# Reading a minibinder interface on a DUF2911 domain-containing protein

The surface this binder covers on its target, a DUF2911 domain-containing protein, is built mostly from loops, with a short helical stretch alongside. It mixes charged, polar and hydrophobic side chains. The binder is a helical miniprotein of 64 residues.

Target sequence: MKRLLLSFGLAALVTASTFSASAQMKKKAPLSPPEQVSAMANGQTISIKYSSPRVRGREGHIFGPGGLISHDVHYPVWRAGANAATTLTTTADLTIGHLEVPKGTYTLFVNIKDPNHWVLIVNKETGEWGLAYKAADDLGSVPMHMHKPKHMIEDLVWKIKINDQGKGKLVLAWENHKASVPFRMH

Starting binder sequence: SIERLIRLLRNPEFRDALLAFIEALREYIRARRSGNAAAIKAAREELQIRYDDLKDEVFYVPDN

Backbone model:
């Protein structure tokens, strides 16, 4: 947080000279609205809370070198959302790919270093420090299956699909990337 | 670059985002001085939103 605040010190100085307009501050809706997706099987729930960034005319400039995400402090580890950390909550134990995930709440990250082989990271730090990625707090990681979306995806979206047998998948899609990982709810 | 900064300052959406960030920073500093944990948490969350929106506007500027 403090390092992020310092990165705009010069910009703050410039606008300080025009401070007469600052009294008109307004509660503007976030550019990346909060979202939640949930699914249920056998009385148990799995949900993901996130904020959904938009492409906003930046197709080809989101991922990769010089793209929007390349400026994240933990790049190539990506929060797969905006604003607050992306969190997974489950009332049942899961197996995500090969990773055993006990019931509870976790922060999700995605390693996007290789555009053809994204890796889902399940991290145990969820509170105030959820965006301060530390590998030491990882529960584990799981390779994702990459797909090409049919159309450019304007709004970052998480989806959860699950059948009544407790078999499902988590899907993350944004711009021209779509990734999934299978899971089983126990 | 200076030219990019000038173009950003001409963008009313960038100016609004910058002012919102500055206000959120002021509120965060005030909350920290109060020692109130709930106020600090709320102000930090708001500050994160305003920082991310400002960053989004920086990387939206068209080439003209």
């Amino acid at each position: 947080m403090k390092r992020l605040l310092l990165s705009f010190g010069l910009a703050a100085l410039v606008t300080a000279s025009t401070f007469s307009a600052s009294a008109q501050m307004k509660k503007k809706a976030p550019l990346s609205p909060p979202e939640q997706v949930s699914a249920m099987a056998n009385g148990q729930t799995i949900s993901i809370k996130y904020s959904s960034p938009r492409v906003r005319g930046r197709e080809g400039h989101i991922f990769g070198p010089g793209g929007l995400i390349s400026h994240d402090v933990h790049y190539p580890v990506w929060r797969a959302g905006a604003n607050a950390a992306t969190t997974l909550t489950t009332t049942a134990d899961l197996t995500i790919g090969h990773l055993e995930v006990p019931k509870g709440t976790y922060t999700l990250f995605v390693n996007i270093k290789d555009p053809n082989h994204w890796v889902l990271i399940v991290n145990k730090e969820t509170g105030e420090w959820g965006l301060a990625y530390k590998a030491a707090d990882d529960l584990g990681s799981v390779p994702m299956h990459m797909h090409k979306p049919k159309h450019m995806i304007e709004d970052l979206v998480w989806k959860i699909k699950i059948n009544d047998q407790g078999k499902g998948k988590l899907v993350l899609a944004w711009e021209n990337h779509k990734a999934s990982v299978p899971f089983r709810m126990h | 670059s200076i030219e990019r900064l000038i173009r950003l300052l001409r963008n009313p959406e960038f100016r609004d985002a910058l002012l919102a960030f500055i206000e959120a920073l002021r509120e965060y500093i005030r909350a920290r001085r109060s020692g109130n944990a709930a106020a600090i948490k709320a102000a930090r969350e708001e500050l994160q939103i305003r920082y991310d929106d400002l960053k989004d506007e920086v990387f939206y500027v068209p080439d003209n």

All structures and binding changes here are computed by a model, not measured. Each trial alters the running best, initially the starting binder, and is compared with it. Substitutions carry forward only where stated.

## Trial 1: Glu57Lys

What happens when binder Glu57, on helix 3, becomes lysine?

Prediction: Computed binding goes down sharply. Glu57 rests against target Leu31 and forms a salt bridge with target Arg56, while the variant cannot be placed reliably. Lysine probably turns that attraction into repulsion.

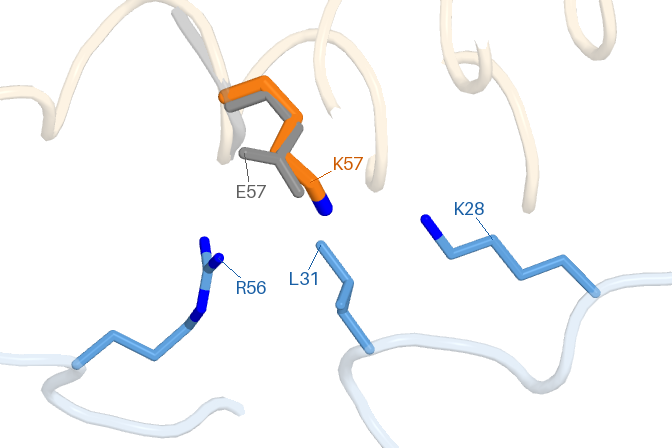
Glu57Lys laid onto the earlier pose, with the old side chain gray, the new one orange, and target Lys28, Leu31 and Arg56 blue. These views use one predicted model apiece and draw its polar contacts as dashes; the text counts only contacts that most of the models share.

## Trial 2: Asp52Ile

How does isoleucine fare in place of Asp52 on binder helix 3?

Prediction: It is expected to hurt badly. Aspartate pairs with target Arg79 and hydrogen-bonds to the backbone of target Asn83. A hydrocarbon side chain can do neither, which may explain why no dependable binding position emerges.

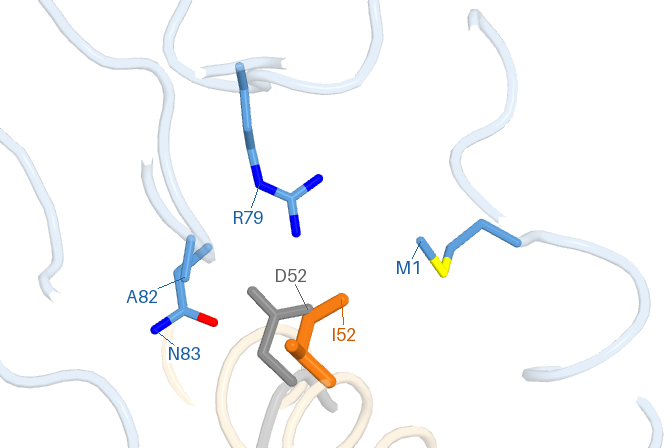
Asp52Ile with target Arg79, Ala82 and Asn83.

## Trial 3: Tyr51Val

What if binder Tyr51, also on helix 3, becomes valine?

Prediction: The substitution is predicted to weaken binding. Tyr51 has no consistent target partner and the variant's placement is uncertain, so contacts do not explain the result. Valine's low preference for helices might contribute.

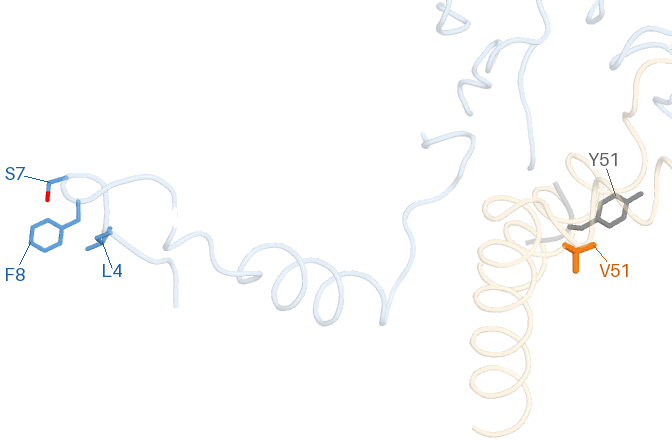
Tyr51Val with target Leu4, Ser7 and Phe8.

## Trial 4: Leu47Phe and Leu54Ile

What do Leu47Phe and Leu54Ile do together on binder helix 3?

Prediction: Computed binding stays about level. Position 47 holds no lasting target contact either way, position 54 loses its packing against target Phe8, and the binder shifts. That packing may be dispensable.

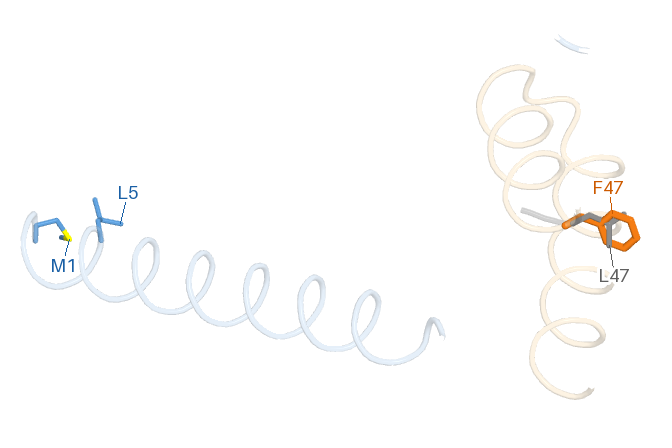
Leu47Phe with target Met1 and Leu5.

## Trial 5: Glu13Leu and Leu54His

How does the binder respond to Glu13Leu on helix 2 with Leu54His on helix 3?

Prediction: Computed binding goes down. Beforehand, Glu13 forms a salt bridge with target Lys28 and Leu54 meets target Phe8; afterward, the complex is poorly defined. Removing the charge or adding a polar ring could each be responsible.

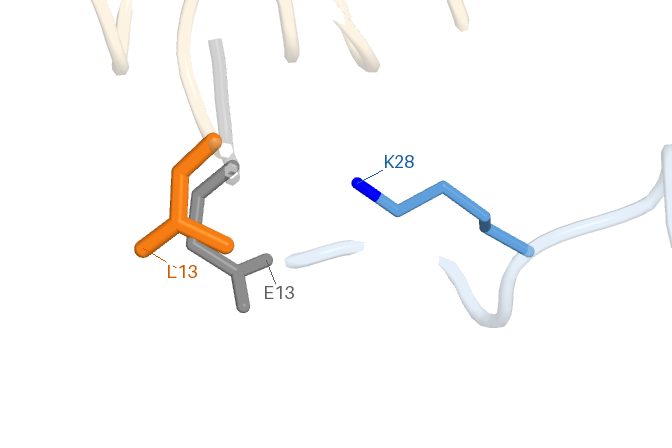
Glu13Leu with target Lys28.

## Trial 6: Asp52Ser

What does serine do in place of binder Asp52?

Prediction: It is expected to hurt, though less than isoleucine. The variant has no reliable placement. Serine can hydrogen-bond but lacks the charge to pair with target Arg79, so both substitutions suggest this site prefers a carboxylate.

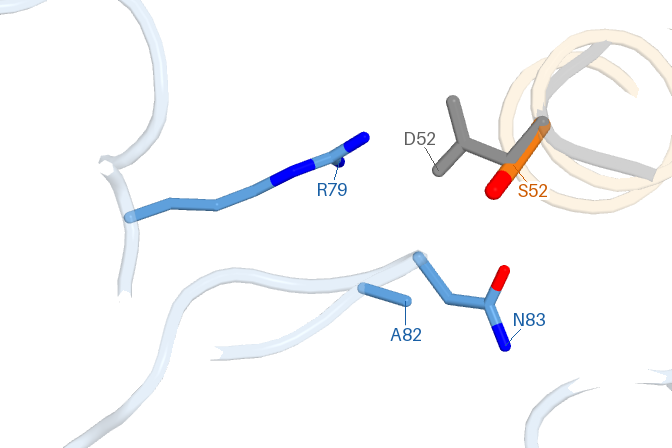
Asp52Ser laid onto the earlier pose, with target Arg79, Ala82 and Asn83.

## Trial 7: Asp56Phe and Phe59Gly

What follows from combining Asp56Phe and Phe59Gly on binder helix 3?

Prediction: The pair is predicted to weaken binding greatly. Asp56 touches target Leu31 and forms salt bridges with target Arg56 and Arg58, while Phe59 lies against target Leu68 and His71. The variant's position is unresolved, and this trial cannot divide the blame.

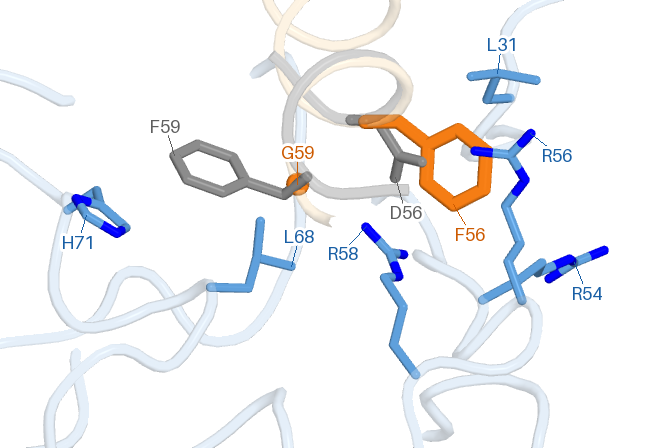
Asp56Phe and Phe59Gly laid onto the earlier pose, with target Leu31, Arg56, Arg58, Leu68 and His71.

## Trial 8: Lys55Arg

What changes when Lys55 on binder helix 3 becomes arginine?

Prediction: Computed binding is essentially unchanged. The binder shifts, and arginine keeps the salt bridge to target Asp72 while adding a hydrogen bond to the backbone of target Leu68. It also approaches the positively charged target Arg79, which may cancel the gain.

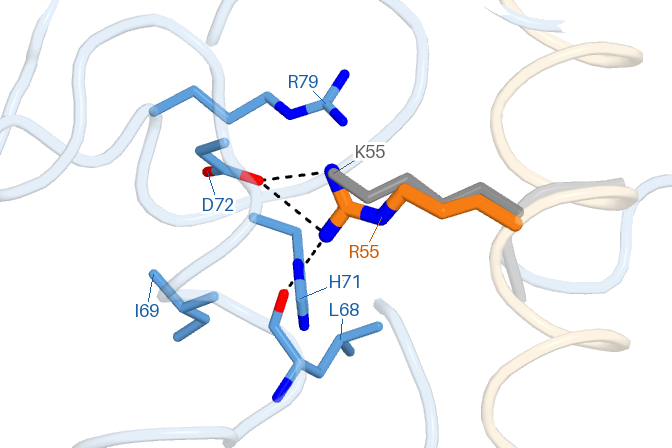
Lys55Arg with target Leu68, Asp72 and Arg79.

## Trial 9: Tyr51Phe and Phe59Glu

Where do Tyr51Phe and Phe59Glu together take the binder?

Prediction: Computed binding goes down steeply. Of the original residues, only Phe59 steadily contacts the target, at Leu68 and His71, and the variant finds no convincing fit. A carboxylate plausibly suits that patch poorly, though Tyr51Phe may contribute.

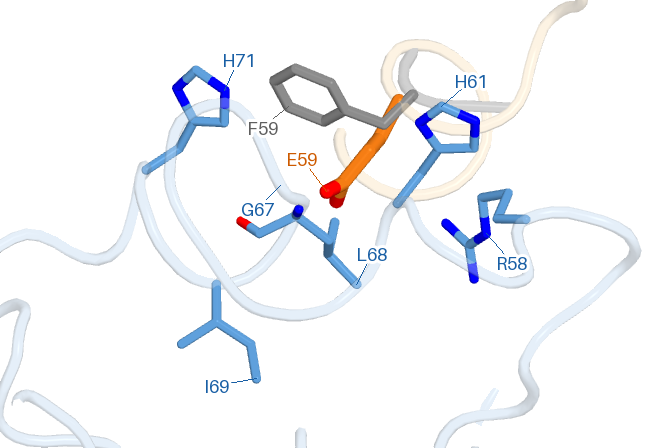
Phe59Glu laid onto the earlier pose, with target Arg58, Gly67, Leu68 and His71.

## Trial 10: Ala20Leu

What happens when Ala20 on binder helix 2 becomes leucine?

Prediction: The substitution is predicted to strengthen binding. Alanine makes no persistent contact, whereas leucine reaches target Met25 and Lys28. Its longer side chain probably supplies hydrophobic packing, which even lysine's carbon stem can accept. Ala20Leu joins the running best.

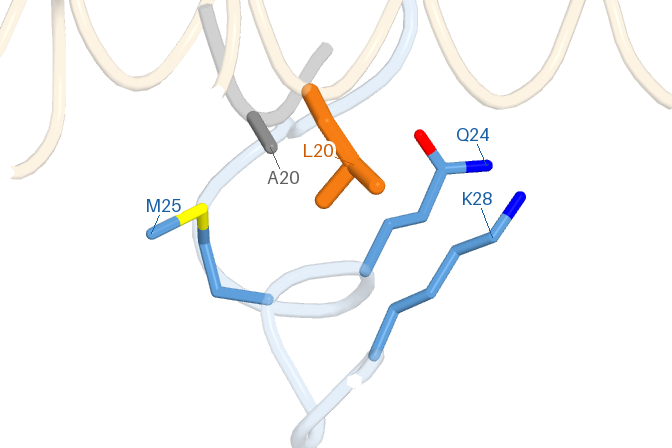
Ala20Leu with target Gln24, Met25 and Lys28.

## Trial 11: Tyr28Trp

How does tryptophan fare in place of Tyr28 on binder helix 2?

Prediction: It is expected to make little difference. Neither ring engages the target consistently. Elsewhere, binder Lys55 gains a hydrogen bond to the backbone of target His71, without evident benefit.

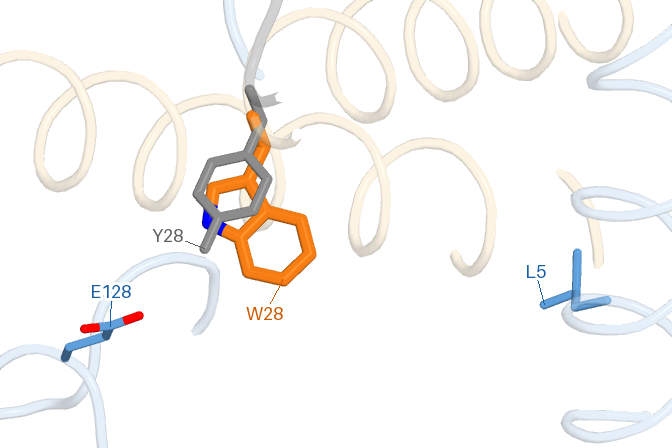
Tyr28Trp with target Leu5 and Glu128.

## Trial 12: Tyr60Asn

What if Tyr60, late in binder helix 3, becomes asparagine?

Prediction: Computed binding goes up. Both the ring and the smaller amide only graze target Arg56 and Arg58, so contacts leave the gain unexplained. Tyr60Asn carries forward alongside Ala20Leu.

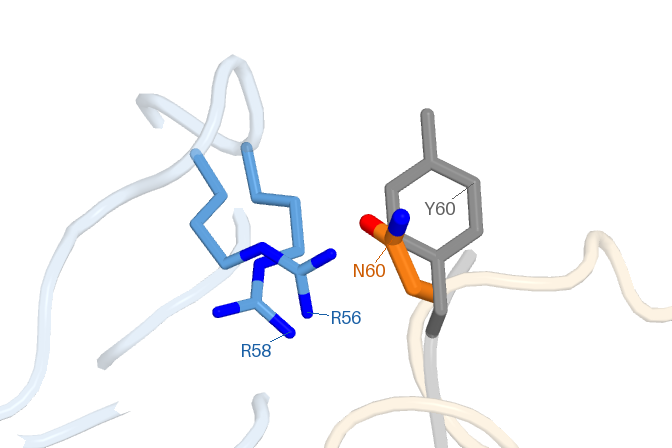
Tyr60Asn with target Arg56 and Arg58.

## Trial 13: Ile29Met

What does methionine do in place of Ile29 on binder helix 2?

Prediction: Computed binding holds about steady. Neither residue has a regular target partner, so the interface probably feels little of this hydrophobic exchange.

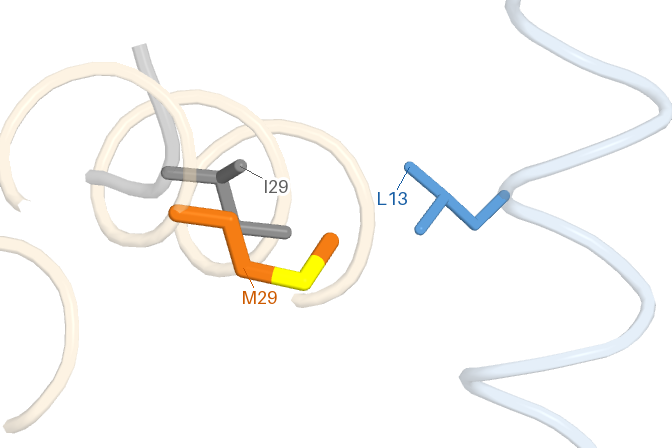
Ile29Met with target Leu13.

## Trial 14: Phe59Gly

How does the binder respond to Phe59Gly alone?

Prediction: The substitution is expected to hurt. In the running best, the ring nestles against target Arg58, Gly67, Leu68 and His71. Glycine merely brushes that arginine, and the binder moves. Lost packing is the likely cause, perhaps compounded by glycine loosening the helix.

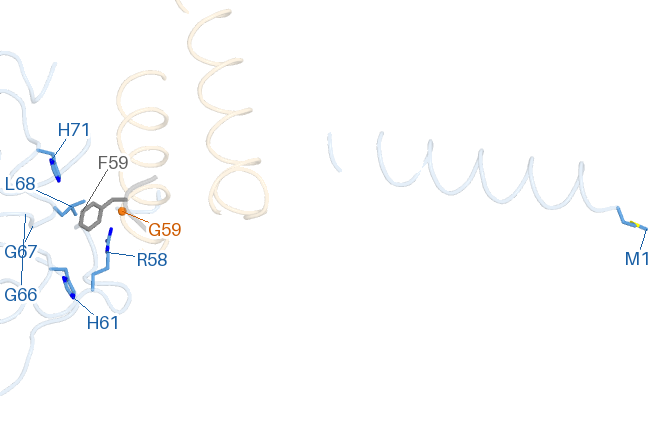
Phe59Gly with target Arg58, Gly67, Leu68 and His71.

## Trial 15: Ile6Arg and Val58Ala

What comes of pairing Ile6Arg on binder helix 1 with Val58Ala on helix 3?

Prediction: Together they are expected to help. Position 6 has no stable target contact before or after, and position 58 loses a glancing touch with target Leu5. As the binder shifts, its Phe14 leaves target Phe8 and its Tyr51 leaves target Leu5. These losses do not explain the gain, and neither substitution can be credited alone. Both enter the running best.

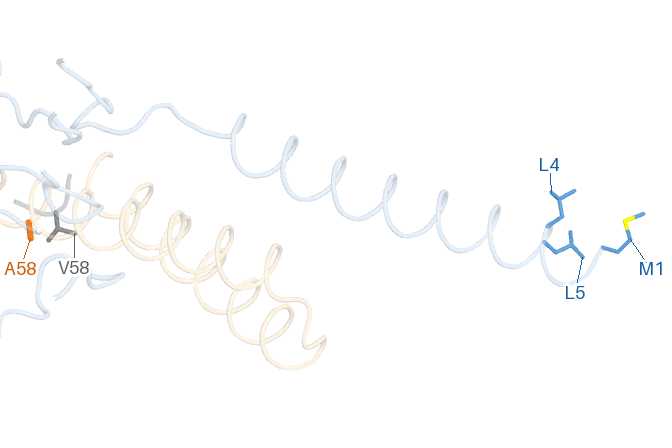
Val58Ala with target Met1, Leu4 and Leu5.

## Trial 16: Asp56Phe

What does binder Asp56Phe do on its own?

Prediction: It is predicted to weaken binding severely. Aspartate sits against target Leu31 and pairs with target Arg56 and Arg58; with phenylalanine, no trustworthy arrangement appears. A bulky, neutral ring presumably cannot replace those salt bridges, even with binder Phe59 intact.

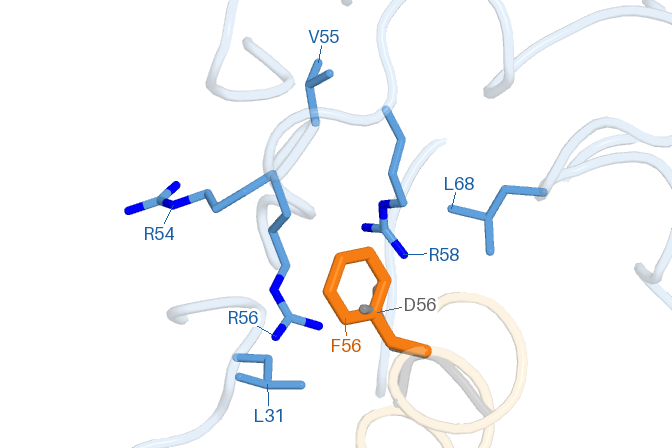
Asp56Phe laid onto the earlier pose, with target Leu31, Arg56 and Arg58.

## The design with Ile6Arg, Ala20Leu, Val58Ala and Tyr60Asn

The overall best design carries these four substitutions. Its computed binding is far stronger than the starting binder's, and its interface is predicted with confidence.

Final binder sequence: SIERLRRLLRNPEFRDALLLFIEALREYIRARRSGNAAAIKAAREELQIRYDDLKDEAFNVPDN

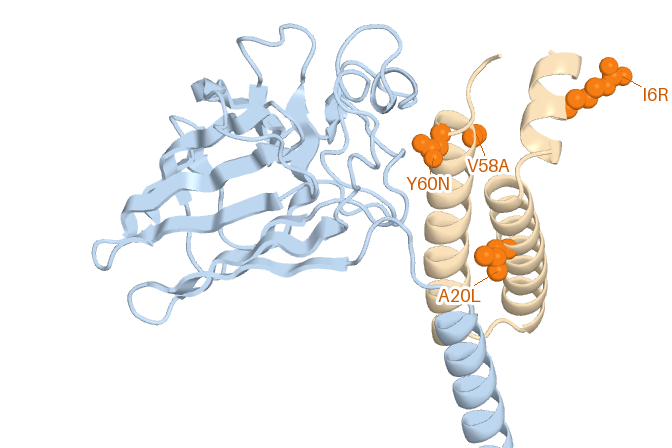
The whole final complex, with the target pale blue, the binder pale orange, and the side chains changed by Ile6Arg, Ala20Leu, Val58Ala and Tyr60Asn as orange spheres.

## What this target wants from a binder

The predictions favor an acidic face on binder helix 3: Asp52 for target Arg79 and the Asn83 backbone, Asp56 for target Arg56 and Arg58, and Glu57 for target Arg56. They also favor a large hydrophobic side chain at binder position 59, against target Leu68 and His71, and leucine at binder position 20, against target Lys28.

Other modelled contacts go untested. Binder Arg44 meets target Glu128, while binder Gln48, Ile49 and Asp53 cover the patch of target Pro30, Leu31 and Asn83. Binder Arg50 and Asp53 hydrogen-bond to the target backbone.

On the binder, the predictions also prefer Asn60 and the combination of Arg6 with Ala58, for unclear reasons. They argue against neutralizing positions 52 or 56, reversing the charge at 57, stripping the ring from 59, placing valine at 51, or combining Glu13Leu with Leu54His.